# A minibinder on the β-sheet of a putative nickel-responsive regulator

The binder covered an open β-sheet face of its target, a putative nickel-responsive regulator from bacteria. Valine, methionine, isoleucine and phenylalanine side chains made much of this surface hydrophobic, with polar groups among them and along an adjoining loop. All structures and binding outcomes here were computed, and none came from an assay.

Target sequence: MDKVIRFGVSIEEKLLKKFDSLIKEKNYLNRSEAIRDLIREKLVREEWDSEDREVAGVITIVYDHHKRELVQNLISIQHNFYKIIIASQHIHFDHNNCMEMIAVRGNIKELKNLESRLKSEKGVKHTVFSKSTLGESI

Starting binder, 65 residues: SRVLERQKRFVDETLELPEPDNGDGWARAFRNLLEFADRTGDLALMQATLNGARDVREMVKEANQ

A model of the two together, with the target as the first chain:
């Protein structure tokens, strides 16, 4: 059961004036509402950035499947990350493009490492990393 | 389940933008992930899959500009 606790802060006048302008622009009722939202957003972002927390995601890449070296490198990369890969699906996009959807679960550092390795391969045209939004503040 | 079937319909509707000769391939792949997530009780993967359908649609739209 959550109870409301009051606390005080010291803030530079110029910074507070900018914050108050933002509060008005965003139609917040008051500073307390805006601060609660900021705290929730920061906590969610820290949870996502925590290397100890397990998260789920889908990495989607588009690439030219006719480039044999690229295909072998993509396979090798995925083998190196097998512990965080739940499933993958290969989709023909058109004559020159394939799409691979890679469902992942693990700590966020490992998910980001896999995304970066795939994205940095020469010949990967697009990379989309879609994250779960579970854990967002209500 | 009715929740799973609604989510599958969301995927189908989201990915109905023009596609190559394999127009059902994308929708089927996302539906397969939804079925897998439902079967394993993985709510996080289910939500990531729904977000993925939207994100891929947006990527395709930007690529066609």
């Amino acid at each position: 059961m959550d109870k409301v606790i009051r606390f005080g802060v010291s803030i530079e006048e110029k910074l507070l004036k900018k914050f108050d302008s933002l509060i008005k622009e965003k139609n917040y009722l008051n500073r307390s509402e805006a601060i609660r939202d900021l705290i929730r957003e920061k906590l969610v972002r820290e949870e996502w950035d925590s290397e100890d927390r397990e998260v789920a995601g889908v990495i989607t890449i588009v690439y030219d499947h006719h480039k044999r070296e690229l295909v072998q490198n993509l396979i090798s990369i995925q083998h190196n990350f097998y512990k965080i890969i739940i499933a993958s699906q290969h989709i023909h996009f058109d004559h020159n493009n394939c799409m691979e959807m890679i469902a992942v679960r693990g700590n966020i550092k490992e998910l980001k490492n896999l995304e970066s390795r795939l994205k940095s391969e020469k010949g990967v045209k697009h990379t989309v990393f879609s994250k779960s939004t579970l854990g967002e503040s209500i | 389940s009715r929740v799973l079937e609604r989510q599958k319909r969301f995927v189908d509707e989201t990915l109905e933008l023009p596609e190559p000769d394999n127009g059902d391939g994308w929708a089927r792949a996302f539906r397969n992930l939804l079925e897998f997530a439902d079967r394993t009780g993985d709510l996080a993967l289910m939500q990531a899959t729904l977000n993925g359908a939207r994100d891929v649609r947006e990527m395709v739209k930007e690529a066609n500009q």

The binder laid its second and third helices across the sheet. Helix 2 ran from target Phe93 past Met101 toward Ile86, while helix 3 followed the target segment from Leu134 back to His126. All mutations were in the binder, and each mutant was compared with the parent, meaning the best design up to that point.

## The central sheet and its margins

The mutant p.Leu33Met + p.Ala48Ile was predicted to bind far more weakly than the starting design. Binder Leu33 had rested on target Val58 and Ala103, and binder Ala48 on target Gly57 and Ser132. The mutant could not be placed reliably. An alanine facing a glycine lies close to the backbone, so isoleucine may have lacked room.

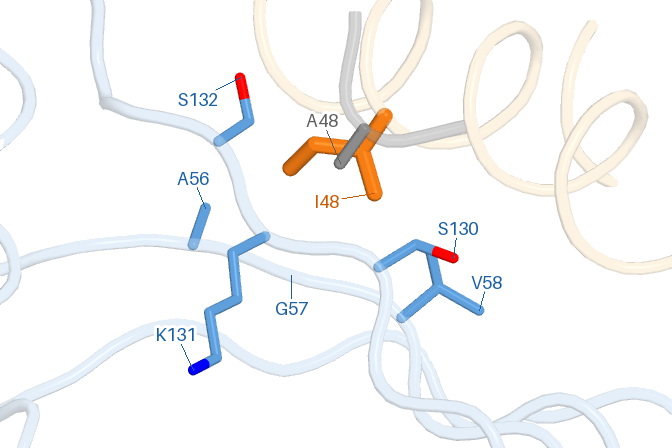
The site of p.Ala48Ile, with the old side chain in gray, the new one in orange and target residues, including Gly57 and Ser132, in blue. Dashes in these pictures mark polar contacts in a single prediction; the text follows the consensus of the predictions, so the two can differ.

With p.Asp42Tyr + p.Asp55Phe, predicted affinity decreased sharply. Binder Asp42 had formed a salt bridge with target Arg105, while binder Asp55 had touched target Val128 and hydrogen-bonded to Ser130. No dependable complex emerged, but neither aromatic ring could be expected to do a carboxylate's job.

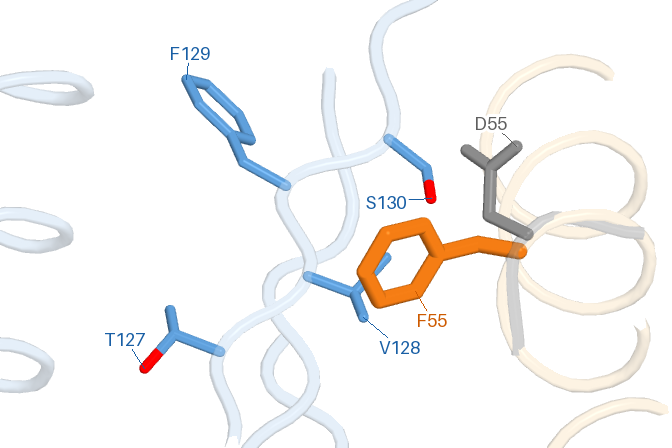
The mutation p.Asp55Phe, laid onto the parent's pose near target Val128 and Ser130.

The pair p.Asp21Tyr + p.Ala29Gly was computed to be favorable and became the parent. Binder Tyr21 grazed target Phe93, where aspartate had made no lasting contact. Binder Gly29 kept a backbone hydrogen bond to target Gln89 but gave up alanine's packing on Ile91 and Met101. Binder Asn22 gained a hydrogen bond to the target Phe93 backbone, and binder Trp26 reached target Thr60 and Val62, although helix 3 lost some packing. A small resettling of the binder may explain the gain.

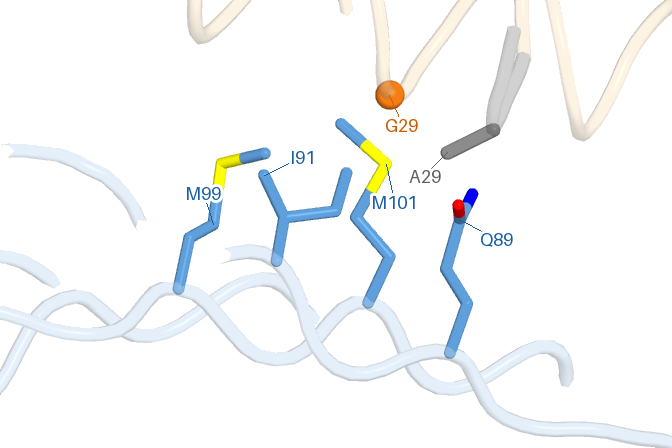
The mutation p.Ala29Gly beside target Gln89, Ile91 and Met101.

The calculation for p.Leu33Asp + p.Leu45Arg strongly disfavored the pair. In the parent, binder Leu33 lay against target Val58 and Met101, and binder Leu45 against target Ala103. The mutant's position was uncertain. Burying a charge means stripping away its water, a cost these nonpolar partners probably could not repay.

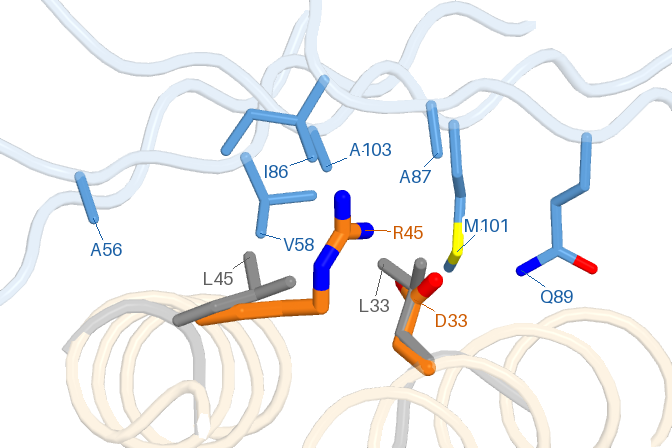
The pair p.Leu33Asp + p.Leu45Arg, overlaid on the parent's pose with target Val58, Met101 and Ala103.

For p.Phe30Ile + p.Gly52Phe, the prediction was much weaker binding. Binder Gly52 had offered a backbone hydrogen bond to target Ser130, whereas phenylalanine spread over target Val58, Thr60, Met101, Val128 and Ser130. However, binder Ile30 only skimmed target Met101, on which the old ring had packed, and binder Asn22 and Arg28 lost hydrogen bonds to the target backbone. The added bulk may have propped the helices away from their other partners.

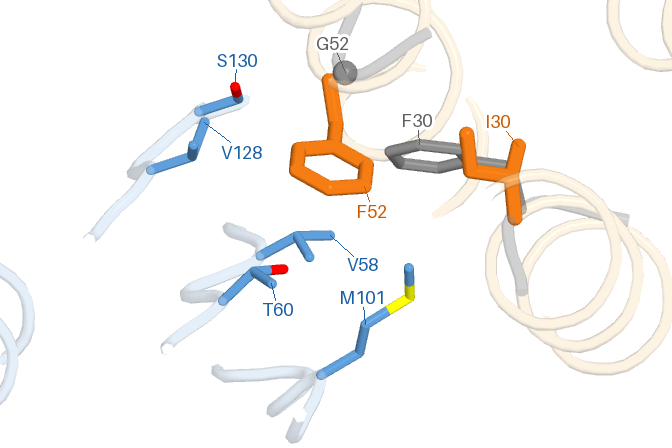
The pair p.Phe30Ile + p.Gly52Phe near target Val58, Met101 and Ser130, with the parent laid onto the new pose.

With p.Phe30Tyr + p.Leu45His, predicted affinity increased, and both mutations were carried forward. Binder Tyr30 still covered target Met101 and added a hydrogen bond to Thr60. Binder His45 kept leucine's contact with target Ala103, extended to Ala56 and Arg105, and hydrogen-bonded to the backbone of target Gly57 and Val104. Both replacements thus added polar bonds while preserving packing, which plausibly outweighed the lost bond from binder Gly29 to target Gln89.

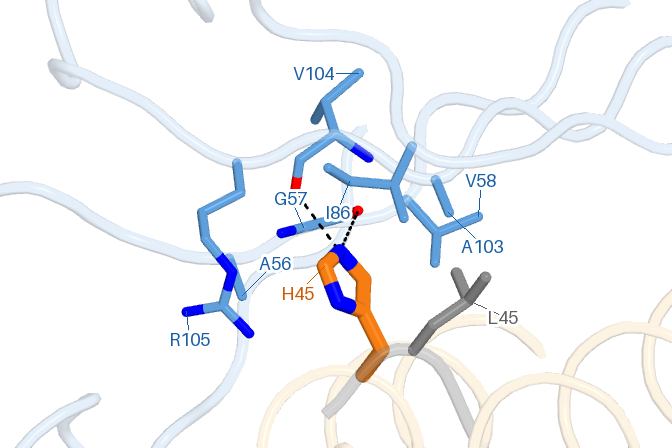
The mutation p.Leu45His among target Ala56, Gly57, Ala103, Val104 and Arg105.

## The target's Ser132 loop and Phe93 patch

The mutant p.Gln47Tyr + p.Asn51Asp was computed to be highly unfavorable. In this parent, binder Gln47 leaned on target Leu134, and binder Asn51 hydrogen-bonded to the backbone of target Lys131. The new contacts could not be read with confidence. Aspartate resembles asparagine in shape, but its charged side chain cannot donate a hydrogen bond, which may have mattered here.

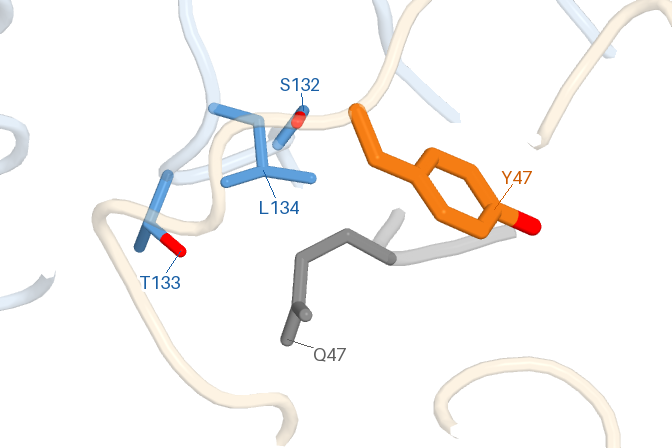
The mutation p.Gln47Tyr, superimposed on the parent's pose beside target Ser132, Thr133 and Leu134.

The combination p.Trp26Val + p.Thr40Arg was predicted to bind more tightly and took over as parent. Binder Val26 retained tryptophan's contacts with target Phe93 and Met99 but not Val62. Binder position 40 had no steady partner on the target before or after. In the binder's loop, Tyr21 now packed on target Phe93, and binder Asn22 hydrogen-bonded to the backbones of target His92 and Phe93. The smaller valine may have let this loop settle, though a contribution from the arginine could not be excluded.

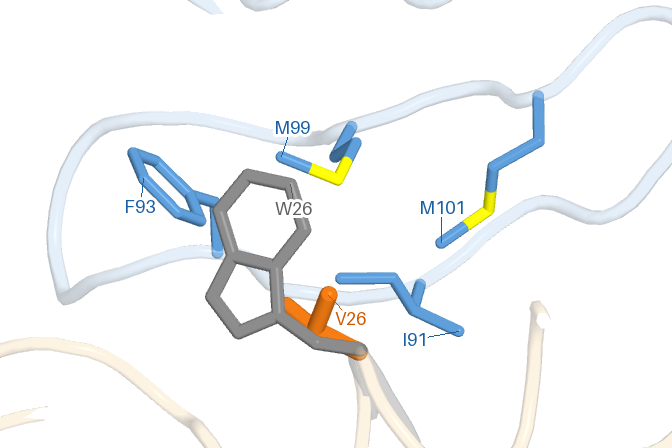
The mutation p.Trp26Val near target Phe93 and Met99, with the parent laid onto the new pose.

After p.Gln47Met + p.Asp55Ser, predicted affinity decreased steeply. In the new parent, binder Gln47 hydrogen-bonded along the target loop from Ser132 to Leu134, and binder Asp55 engaged target Val128 and Ser130. The mutant had no well-defined placement. Methionine lacks glutamine's amide, and serine may have been too short to stand in for aspartate.

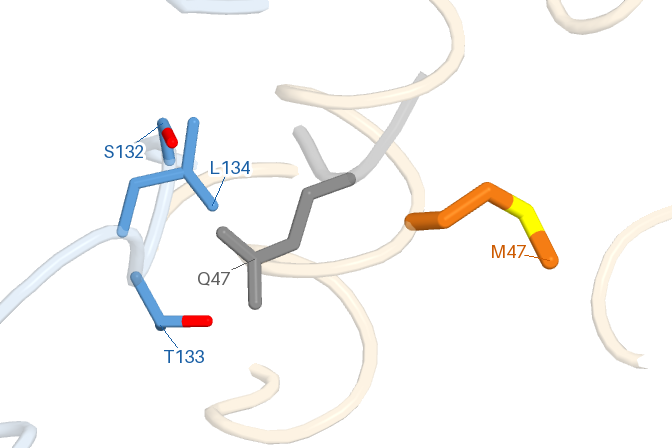
The mutation p.Gln47Met, laid onto the parent's pose at target Ser132, Thr133 and Leu134.

The pair p.Asn22His + p.Ala48Val was heavily disfavored by the calculation. Binder Asn22 had held the target backbone at His92 and Phe93, while binder Ala48 sat against target Gly57 and Ser132. Without a trustworthy complex, the cause remained an inference: histidine may have missed asparagine's bonding geometry, and valine, like isoleucine earlier, may have crowded position 48.

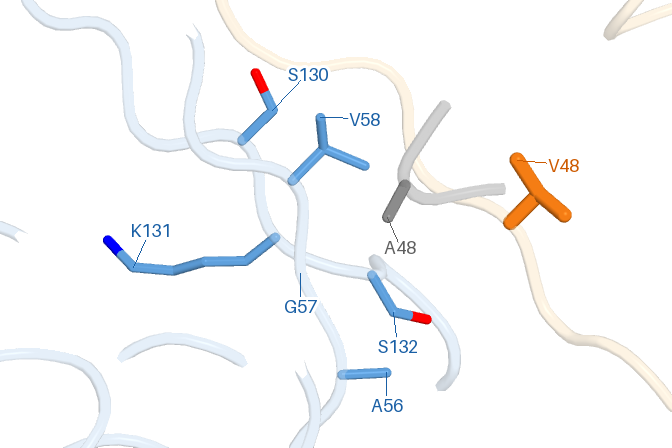
The mutation p.Ala48Val, overlaid on the parent's pose near target Gly57 and Ser132.

## The face of helix 2 and its neighbors

The mutant p.Gly29His + p.Val56Phe was predicted to bind much more weakly. Binder His29 pressed on target Gln89, Ile91 and Met101, where glycine had hardly made contact. Binder Phe56 added target Phe93 to valine's partners, Thr60 and Met99. Meanwhile, binder Asn32 and Leu33 lost packing on target Gln89, and binder Phe36 left target Ala87, suggesting that the rings displaced part of helix 2.

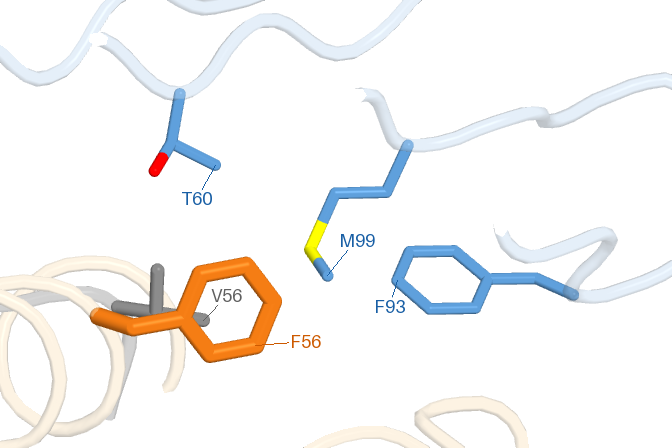
The mutation p.Val56Phe against target Thr60, Phe93 and Met99.

Introducing p.Asn22His + p.Tyr30Arg caused a large decrease in predicted affinity. The pair altered both the loop's link to the target backbone and the binder ring that covered target Met101 and bonded to Thr60. No convincing arrangement was found. Arginine can donate hydrogen bonds, but its charge probably suited this largely nonpolar site poorly.

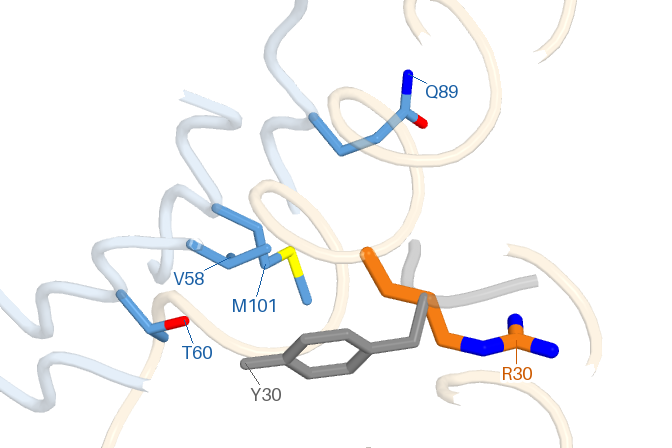
The mutation p.Tyr30Arg, superimposed on the parent's pose with target Thr60 and Met101.

The combination p.Leu17Lys + p.Leu33Lys was computed to be very unfavorable. Binder Leu17 had only brushed target Phe93, whereas binder Leu33 nestled against target Ala87, Gln89 and Met101. The mutant's binding mode was unresolved. A buried charge at position 33 seemed the likelier problem, although the mutant carrying neutral methionine there had also fared badly.

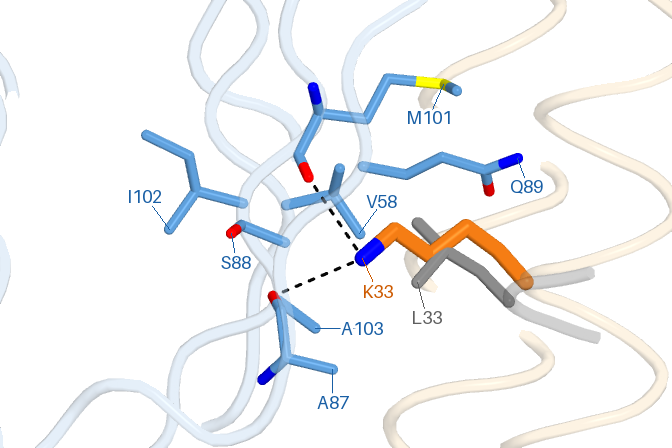
The mutation p.Leu33Lys among target Ala87, Gln89 and Met101.

## The rim of the interface

With p.Asn51Ser + p.Lys61Ser, binding was predicted to be far weaker. Binder Asn51 had bonded to the target Lys131 backbone, and binder Lys61 had formed a salt bridge with Glu25 on a target helix. The model gave no reliable new contacts, but serine presumably lacked the reach for the first role and the charge for the second.

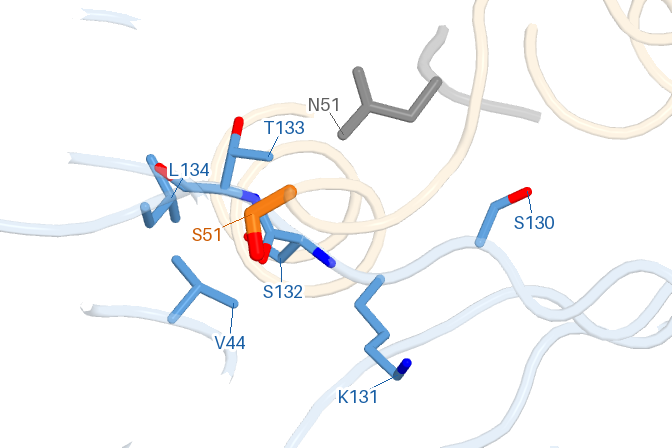
The mutation p.Asn51Ser, laid onto the parent's pose near target Ser130, Lys131 and Ser132.

The mutant p.Tyr21Glu + p.Gly29Thr was strongly disfavored by the calculation. Binder position 21 switched from target Phe93 to His95, and binder Thr29 packed on target Ile91 and Met101. Binder Pro20 met target Phe93, but binder Asn22 stopped packing there. Binder Leu33 also lost target Gln89, and binder Gln47 its bond to target Ser132. Either removing the ring or crowding helix 2 could have disturbed the fit.

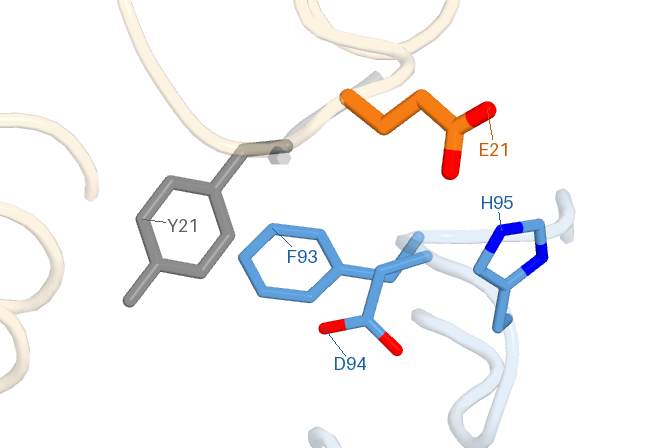
The mutation p.Tyr21Glu beside target Phe93, Asp94 and His95.

The pair p.Gly23Lys + p.Gly29Ala left predicted affinity essentially unchanged, and the parent was retained. Binder position 23 made no persistent target contact in either form. Binder Ala29 firmed up contact with target Gln89 and Met101, while binder Val56 and Val60 lost target Met99 and Phe93, respectively. A methyl group thus appeared tolerable at position 29.

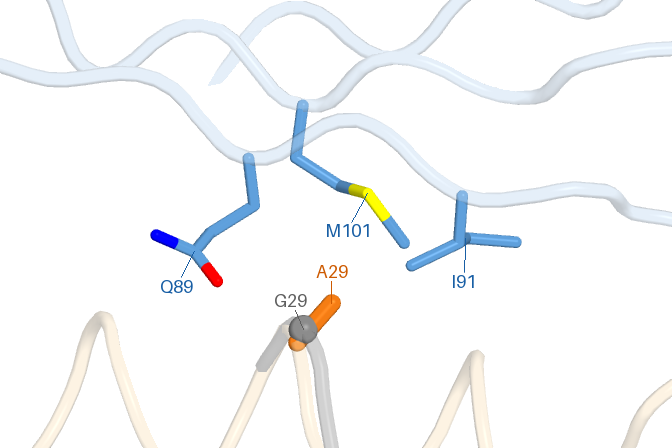
The mutation p.Gly29Ala facing target Gln89, Ile91 and Met101.

For p.Gly25Val + p.Met59Tyr, predicted affinity decreased greatly. Binder Val25 rested on target Ile91, which glycine had scarcely reached. Binder Met59 had spanned target Phe93, His126 and Val128, but tyrosine kept only His126. The binder shifted, and its Gln47 lost the bond to target Ser132. A rigid ring may have been unable to follow the surface as methionine did.

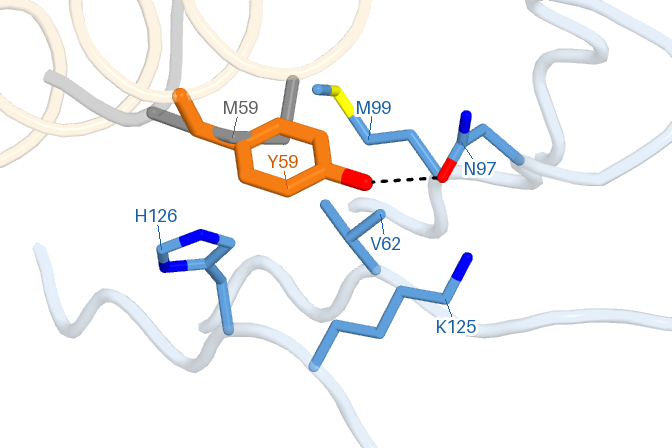
The mutation p.Met59Tyr near target Val62, Met99 and His126, with the parent laid onto the new pose.

## The interface as a whole

The best design carried p.Asp21Tyr + p.Trp26Val + p.Ala29Gly + p.Phe30Tyr + p.Thr40Arg + p.Leu45His. It was predicted to bind far more tightly than the start, and its interface was modelled with confidence.

Final sequence: SRVLERQKRFVDETLELPEPYNGDGVARGYRNLLEFADRRGDLAHMQATLNGARDVREMVKEANQ

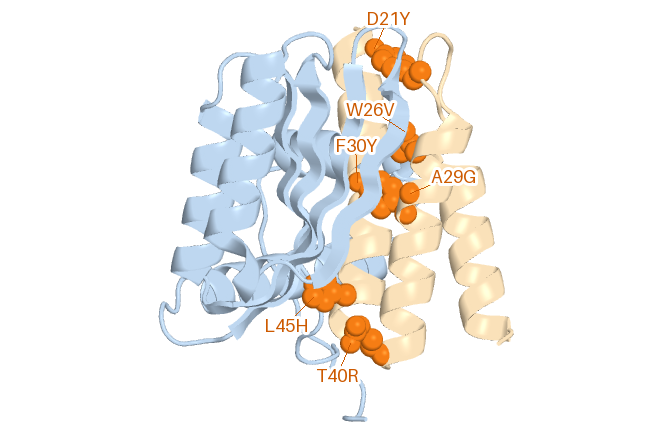
The whole final complex, with the target in pale blue, the binder in pale orange and side chains that differ from the start as orange spheres.

Because mutations came in pairs, preferences at single positions remained inferences. Over the sheet, the predictions favored moderately sized hydrophobic binder residues at Val26, Leu33, Val56 and Met59, with binder Tyr21 against target Phe93. Where the helices approached closely, they favored small residues: glycine or alanine at binder position 29, alanine at 48 and glycine at 52. Binder Tyr30 and His45 supplied rings that could both pack and hydrogen-bond.

Around that core, the predictions favored keeping the binder amides Asn22, Gln47 and Asn51 against the target backbone, and binder Asp42, Asp55 and Lys61 opposite target Arg105, Ser130 and Glu25, respectively. They disfavored mutants that put charge at binder positions 30, 33 or 45, removed those polar partners, or added bulk at the close approaches, even when the larger side chain made new contacts of its own.